Side-chain edits in a minibinder against a Streptomyces SsgA family protein

The target was an SsgA family sporulation/cell division regulator from Streptomyces.

Target sequence: MPYGSPVRRPGTGTAAGPRMSHEEPAATPPLRSTAWLCTAHLMLHAVTAGRSYPVPACLAYSAEDPYAIYLDSHSDSDSPVTWELSRELLTAGTTRRAGAGAVIVYPGHGDDADSTYLLLTGHDDSGETDTALLRAQTSDVEAFLRWTEHIVPPGQEGDHLDMDSVIRQLLEHGPES

Starting binder sequence: MSESKIVAMFRRAYEDLAPFLTEEGRELLKEVVEALERGDFERAERILEDERLANAVKKTGLFFVESQYRFLKALVRLR

The two are predicted to dock like this:
């Protein structure tokens, strides 16, 4: 990723905060020893100085942290980064500016009306504050959110321990026979 | 992004998508992974653009599978 330094990806999220991760070959981002209920890859674009470049990424959702969406971004950096984002904040940000501080999400306008922007602030290895601006296609974000909402509806995050209900929902909406 | 990371992401995608695909779809996607493991990104891209794979994805009727297929086509071009 050539222009300027790549935007560093140590991130912060809500109070739970993003985590640095070390990506193993073929592994999902390291998280709290749980099976992911939803995972989806998407192509983001890092935006800097009027230029953008593609950054492969993965969104992930777990019943063990039902208020959060995990974002793992994969650049050419040796230090892959996992960001923890509030599900509610990400949802709100697809239609209006939401968040403050380390995580801000907002929709594009005009020619960018089909995009959602994530403005993420964290600290790099040297302790310097870094800010990344990532652009996503809104339809990709919305589809992932709808998937998580079918499994754990908003407002029922405290009830997610009913794994029979989750399994039943996956069977009804997962593999076609 | 390094080629080894791209291959790793494709291997994971194969595991995630295989339960939803027809046997033909699984065989085609596995061939993509095998081509990438040999460094043959041109062949992998040709298979990803093959209408048989596109049709296998469409047959699932699942937005997840379609979304991941779109991602994989973009990913192979990042080599």
């Amino acid at each position: 990723m050539p222009y300027g330094s790549p935007v560093r990806r140590p991130g912060t999220g809500t109070a739970a905060g993003p985590r640095m991760s070390h990506e193993e070959p073929a592994a999902t981002p390291p998280l709290r020893s749980t099976a992911w209920l939803c995972t989806a890859h998407l192509m983001l674009h890092a935006v800097t100085a009027g230029r953008s470049y593609p950054v492969p990424a993965c969104l992930a959702y777990s019943a063990e942290d039902p208020y959060a969406i995990y974002l793992d971004s994969h650049s050419d950096s040796d230090s892959p980064v996992t960001w923890e984002l509030s599900r509610e904040l990400l949802t709100a940000g697809t239609t209006r500016r939401a968040g403050a501080g380390a995580v801000i999400v907002y929709p594009g306008h005009g020619d960018d009306a089909d995009s959602t922007y994530l403005l993420l602030t964290g600290h790099d290895d040297s302790g310097e504050t870094d800010t990344a601006l990532l652009r996503a296609q809104t339809s990709d974000v919305e589809a992932f959110l709808r998937w998580t909402e079918h499994i754990v509806p908003p407002g029922q995050e405290g009830d997610h321990l009913d794994m029979d209900s989750v399994i039943r929902q996956l069977l009804e909406h997962g593999p076609e026979s | 992004m390094s080629e080894s990371k791209i291959v790793a992401m494709f291997r994971r995608a194969y595991e995630d998508l295989a339960p939803f695909l027809t046997e033909e779809g699984r065989e085609l996607l596995k061939e993509v992974v095998e081509a990438l493991e040999r460094g043959d990104f041109e062949r992998a891209e040709r298979i990803l653009e093959d209408e048989r794979l596109a049709n296998a994805v469409k047959k699932t009727g699942l937005f997840f599978v379609e979304s991941q297929y779109r991602f994989l086509k973009a990913l192979v071009r990042l080599r």

All structures and effects here were computed rather than measured, with each edit judged by comparing predicted interfaces.

The first design changed binder Phe20 to Val in helix 1, where the phenylalanine had no consistent contact with the target. Predicted binding was weaker, so the starting sequence remained the working design. The variant could not be placed reliably on the target, and the contacts did not explain the loss.

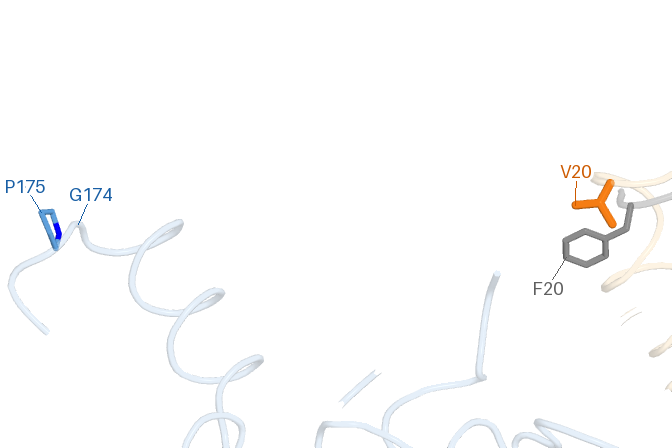
Phe20 to Val, with the old side chain in gray, the new one in orange, and target Gly174 and Pro175 in blue. Here and below, any dashes link polar atoms that lie close in one sampled model; the text goes by what most predictions agree on, which may be fewer bonds.

The next edit was Lys5 to Tyr, at another helix 1 position without a steady target partner. Predicted binding was stronger, and Tyr5 entered the working design. The tyrosine lay against target Pro56, Ser75 and Asp76 and hydrogen-bonded to Ser75. The binder also shifted: its Phe63 reached target Arg146 and its Leu75 reached target Met43, while its Phe71 and Leu78 left Pro56. An aromatic ring probably offered the proline a better packing surface than a flexible, charged lysine had.

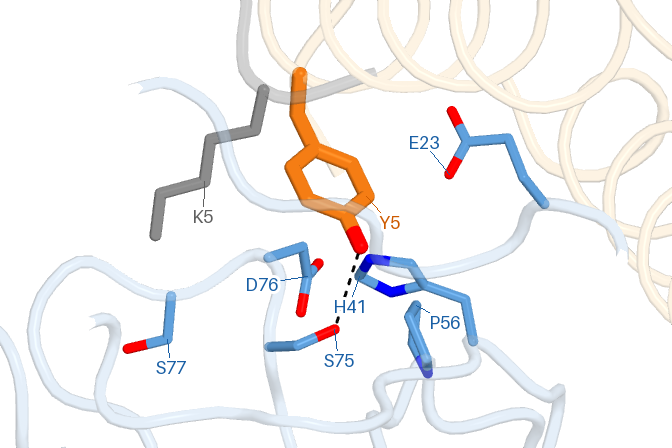
Lys5 to Tyr, shown with target His41, Pro56, Ser75 and Asp76.

In helix 5, the edit Phe71 to Tyr added a hydroxyl to a ring that rested on the target strand residues His41, Leu42 and Met43. This was expected to reduce affinity sharply, and Phe71 stayed. No dependable binding arrangement emerged. One plausible reading is that this largely nonpolar patch fitted phenylalanine too closely to accept an extra polar group.

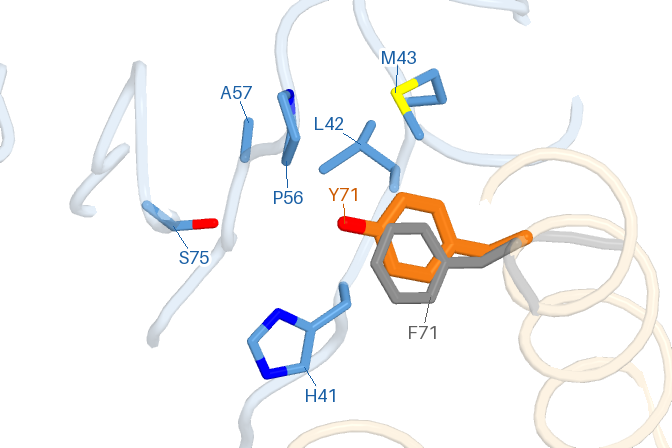
Phe71 to Tyr, overlaid on the earlier pose beside target His41, Leu42, Met43 and Pro56.

Asp16 to Glu lengthened a helix 1 side chain that had made no regular contact with the target. The edit was expected to enhance affinity and was carried forward alongside Tyr5. Glu16 only grazed target Thr39. The extra methylene may have brought the carboxylate nearer the polar groups on that strand, though so light a contact is thin evidence.

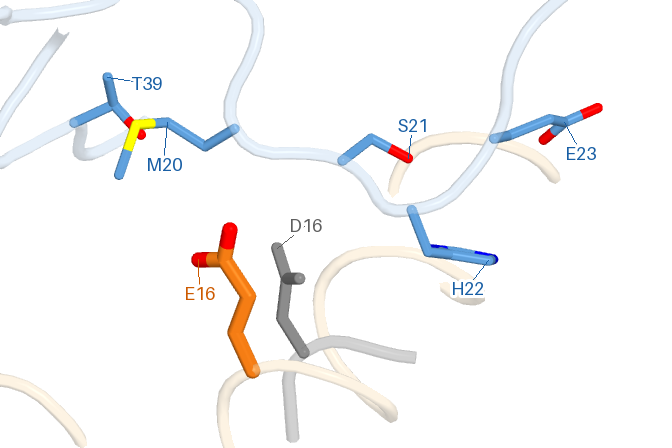
Asp16 to Glu, shown with target Met20, Ser21, His22, Glu23 and Thr39.

Arg70 to Lys and Leu75 to Tyr were made together in helix 5. Arg70 had leaned on target Gln137, hydrogen-bonded to Ser139 and formed a salt bridge with Asp140, while Leu75 had touched target Met43. Predicted binding was far weaker, and neither edit was kept. The binder's position became uncertain. Lysine retains the charge but lacks arginine's broad hydrogen-bonding group, and tyrosine is bulkier than leucine, so either edit could have been responsible.

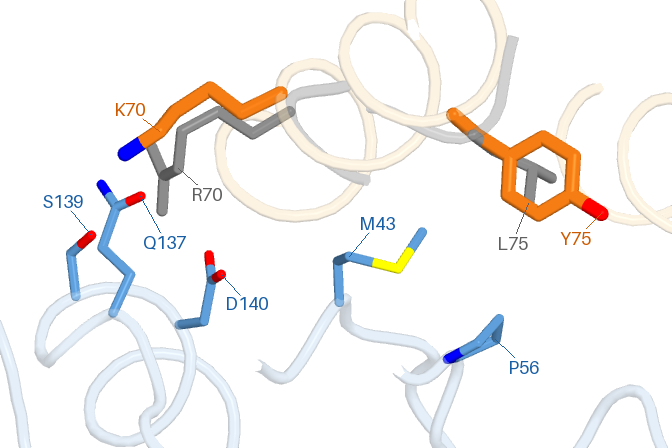
Arg70 to Lys and Leu75 to Tyr, overlaid on the earlier pose with target Met43, Gln137, Ser139 and Asp140.

Arg12 to Glu reversed the charge of a helix 1 residue that lay against target His41. A large reduction in affinity was predicted, and the edit was dropped. With no trustworthy placement for the variant, it was unclear whether the new charge or the loss of arginine's long side chain mattered more.

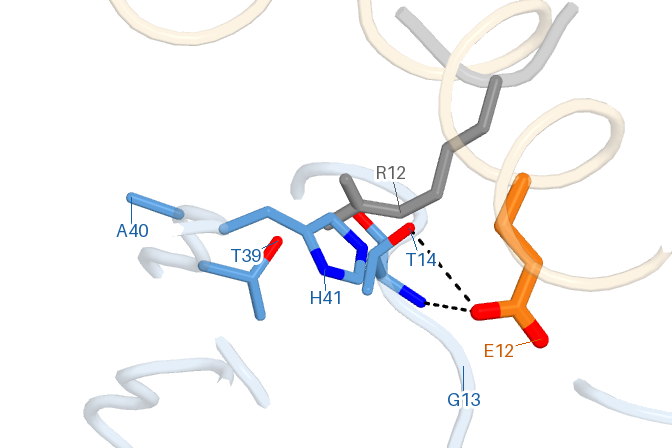
Arg12 to Glu, shown with target Thr39, Ala40 and His41.

Arg12 to Gly instead removed the side chain that met target His41. Predicted binding was again much weaker than for the working design. Gly12 made no lasting target contact, and the binder moved, separating its Phe63 from target Arg146 and costing its Ser67 the packing against Asp140 and its Arg70 the hydrogen bond to Ser139. Arg12 may therefore have helped set the angle of the whole binder, and glycine could also have loosened helix 1.

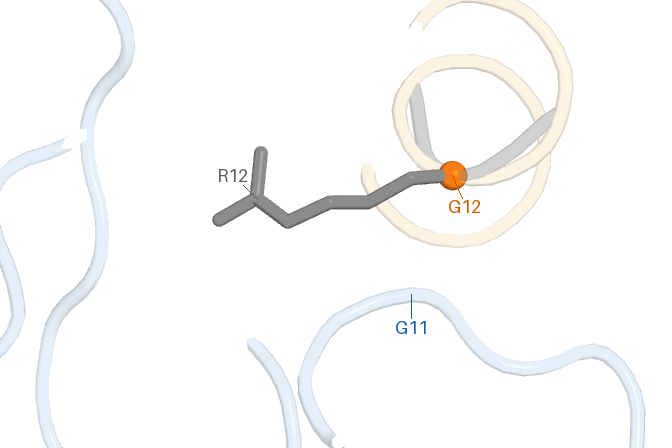
Arg12 to Gly, with the earlier binder overlaid on the new pose near target Gly11.

Another design changed Phe71 to Val, putting a small branched group where the ring had covered target His41, Leu42 and Met43. It was expected to reduce affinity greatly and was set aside. The complex could not be modelled with confidence. Hydrophobicity alone was apparently insufficient, perhaps because valine could not span the same stretch of strand.

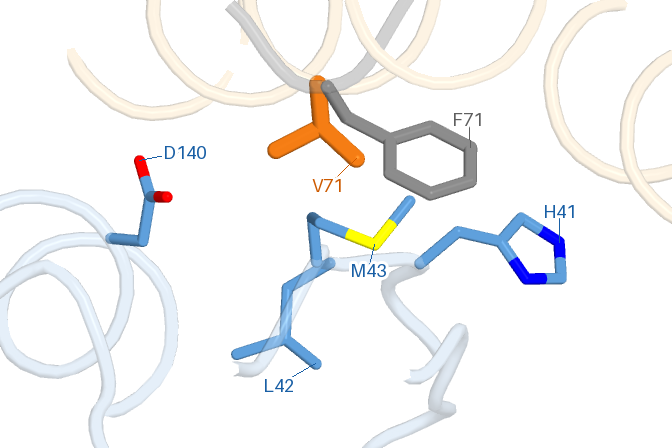
Phe71 to Val, shown with target His41, Leu42, Met43 and Asp140.

Arg12 to Ile replaced the arginine beside target His41 with a branched hydrocarbon. Predicted binding was far weaker, so Arg12 remained. Ile12 touched target Thr12 instead, and the binder shifted. Its Tyr5 gained target His74 but lost Ser75 and Asp76, hydrogen bond included, while its Phe63 gained Ser139 and its Phe71 regained Pro56. As with glycine, the changes spread well beyond the edit, consistent with arginine helping to position the binder.

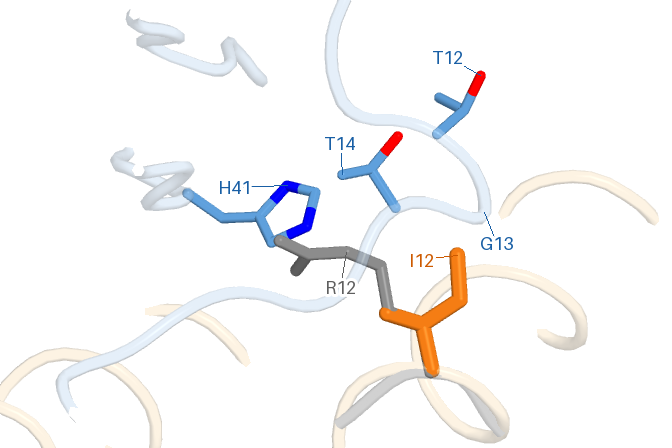
Arg12 to Ile, with the earlier binder overlaid on the new pose beside target Thr12, Gly13, Thr14 and His41.

Phe71 to Tyr was then tried with Glu16 present, again altering the ring on target His41, Leu42 and Met43. Predicted binding was much weaker, and the working design stood. This time the tyrosine could be placed: it kept those partners, added target Pro56 and hydrogen-bonded to Ser75. However, the binder moved, and its Met1 lost target Pro56, its Phe63 lost Arg146 and its Ser67 lost a hydrogen bond to Asp140. Accommodating the hydroxyl seemed to cost more elsewhere than the new bond returned.

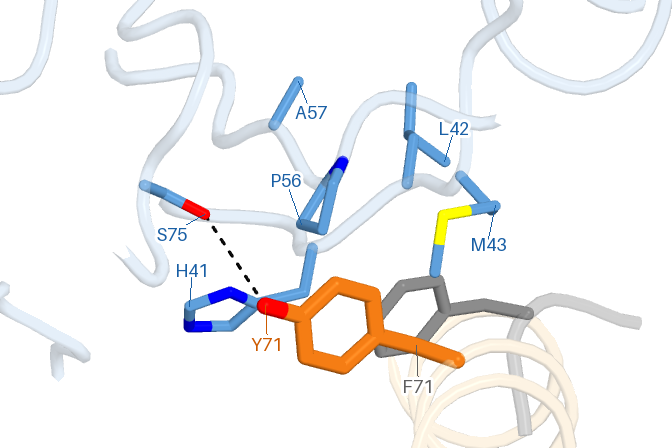
Phe71 to Tyr, shown with target His41, Leu42, Met43, Pro56 and Ser75.

Phe71 to Glu exchanged the same ring on target His41, Leu42 and Met43 for an acidic side chain. The expected reduction in affinity was large, and the edit was discarded. No reliable pose was found. Glutamate probably sacrificed the ring's flat packing surface while bringing a charge that is costly to bury.

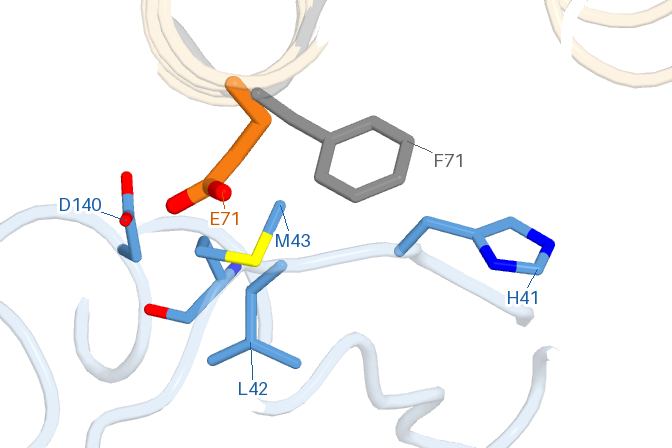
Phe71 to Glu, overlaid on the earlier pose with target His41, Leu42, Met43 and Asp140.

Leu75 to Phe enlarged a helix 5 residue in contact with target Met43. Predicted binding was far weaker, and leucine was retained. The docking was too uncertain to show new contacts. Together with the earlier paired design containing Tyr75, this suggested limited room for an aromatic ring here.

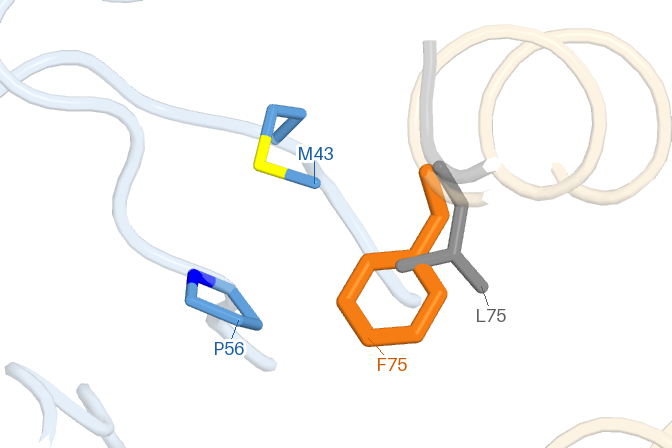
Leu75 to Phe, shown with target Met43 and Pro56.

Arg70 to Tyr replaced the binder's link to target Gln137, Ser139 and Asp140 with a neutral aromatic residue. This was expected to reduce affinity substantially and was not adopted. The variant had no well-defined placement. Tyrosine cannot form the salt bridge to Asp140, and it likely could not reproduce arginine's reach and hydrogen-bond geometry either.

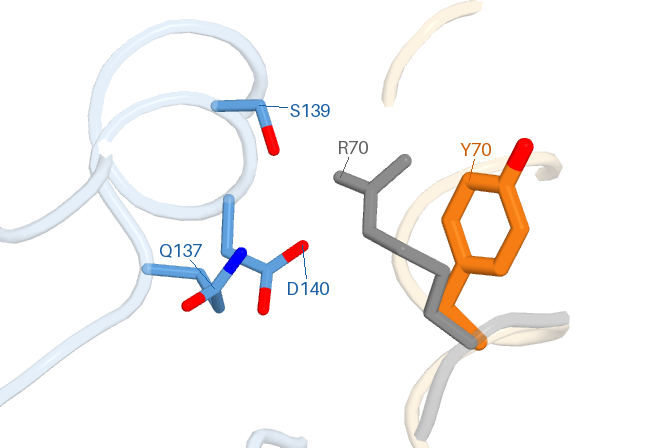
Arg70 to Tyr, shown with target Gln137, Ser139 and Asp140.

Arg12 to Lys was combined with Phe71 to Met. Both original residues had touched target His41, with Phe71 also covering Leu42 and Met43. Predicted binding was much weaker, leaving the working design unchanged. No convincing complex resulted. Preserving charge at one site and hydrophobicity at the other was apparently not enough, although the two effects could not be separated.

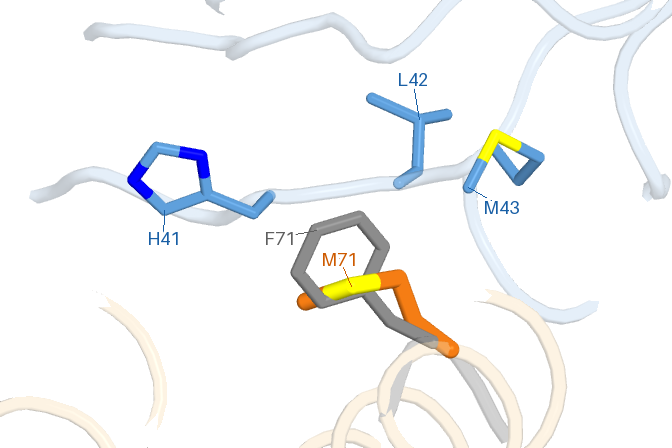
Phe71 to Met, overlaid on the earlier pose with target His41, Leu42 and Met43.

Tyr5 to Phe in helix 1 was paired with Phe63 to Lys in helix 5. Tyr5 had contacted target Pro56, Ser75 and Asp76, with a hydrogen bond to Ser75, and Phe63 had rested on target Ala143 and Arg146. The pair was expected to enhance affinity greatly, and both edits were kept. Phe5 sat against target Pro56 and His74, while Lys63 only brushed Ala143. In the shifted pose, target His41 lost binder Met9 but gained packing from Ala13 and Gln68 and a hydrogen bond from Glu16. The Tyr5 hydroxyl and Phe63 ring were thus dispensable in this combination. Better seating around His41 may explain the gain, but neither edit could be credited alone.

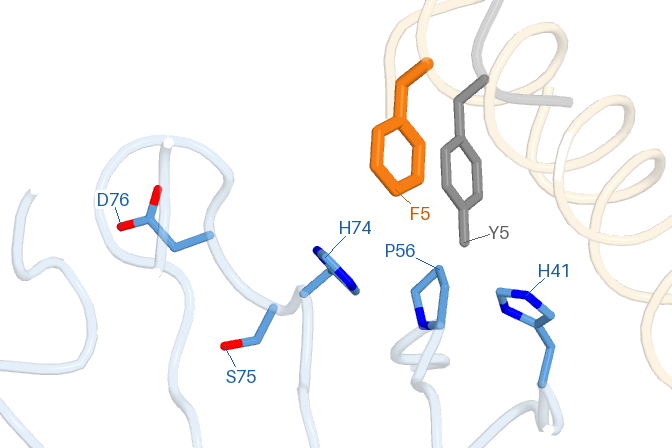
Tyr5 to Phe, shown with target Pro56, His74, Ser75 and Asp76.

That design was the best overall, carrying Lys5 to Phe, Asp16 to Glu and Phe63 to Lys relative to the start. Its predicted binding was far stronger than the starting binder's, and its interface was modelled with confidence.

Final binder sequence: MSESFIVAMFRRAYEELAPFLTEEGRELLKEVVEALERGDFERAERILEDERLANAVKKTGLKFVESQYRFLKALVRLR

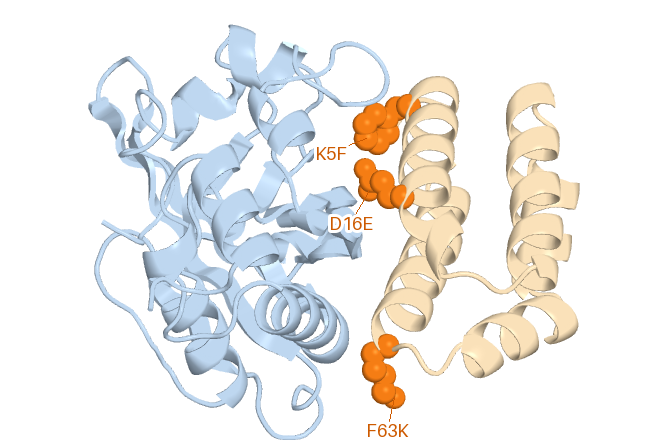
The whole final complex, with the target in pale blue, the binder in pale orange and side chains that differ from the start as orange spheres.

Overall, the predictions favored a binder that covered the target strand from Thr39 to Met43 using helices 1 and 5. At the center they favored phenylalanine at binder position 71, over target His41, Leu42, Met43 and Pro56. Helix 1 did best with an aromatic ring at position 5 against target Pro56, arginine at 12, and glutamate at 16, which ended up hydrogen-bonded to target Thr39 and His41. Arginine at binder position 70 suited the polar patch of target Gln137, Ser139 and Asp140, and leucine was preferred at 75. Arg12 and Leu75 were not among the final contacts, so their support came from earlier designs.

Other binder residues completed the modelled interface. Phe20 and Phe64 met target Trp147, Gln68 hydrogen-bonded to the backbone of target His41, Ser67 bonded to target Asp140, and Ala74 and Leu78 covered target Met43. Of these, only Phe20 was varied.

The predictions argued against valine at binder position 20, smaller, charged or hydroxyl-bearing replacements for Phe71, aromatic bulk at 75, and giving up Arg12 or Arg70. They also favored judging a new hydrogen bond by what happened to the rest of the interface when it formed.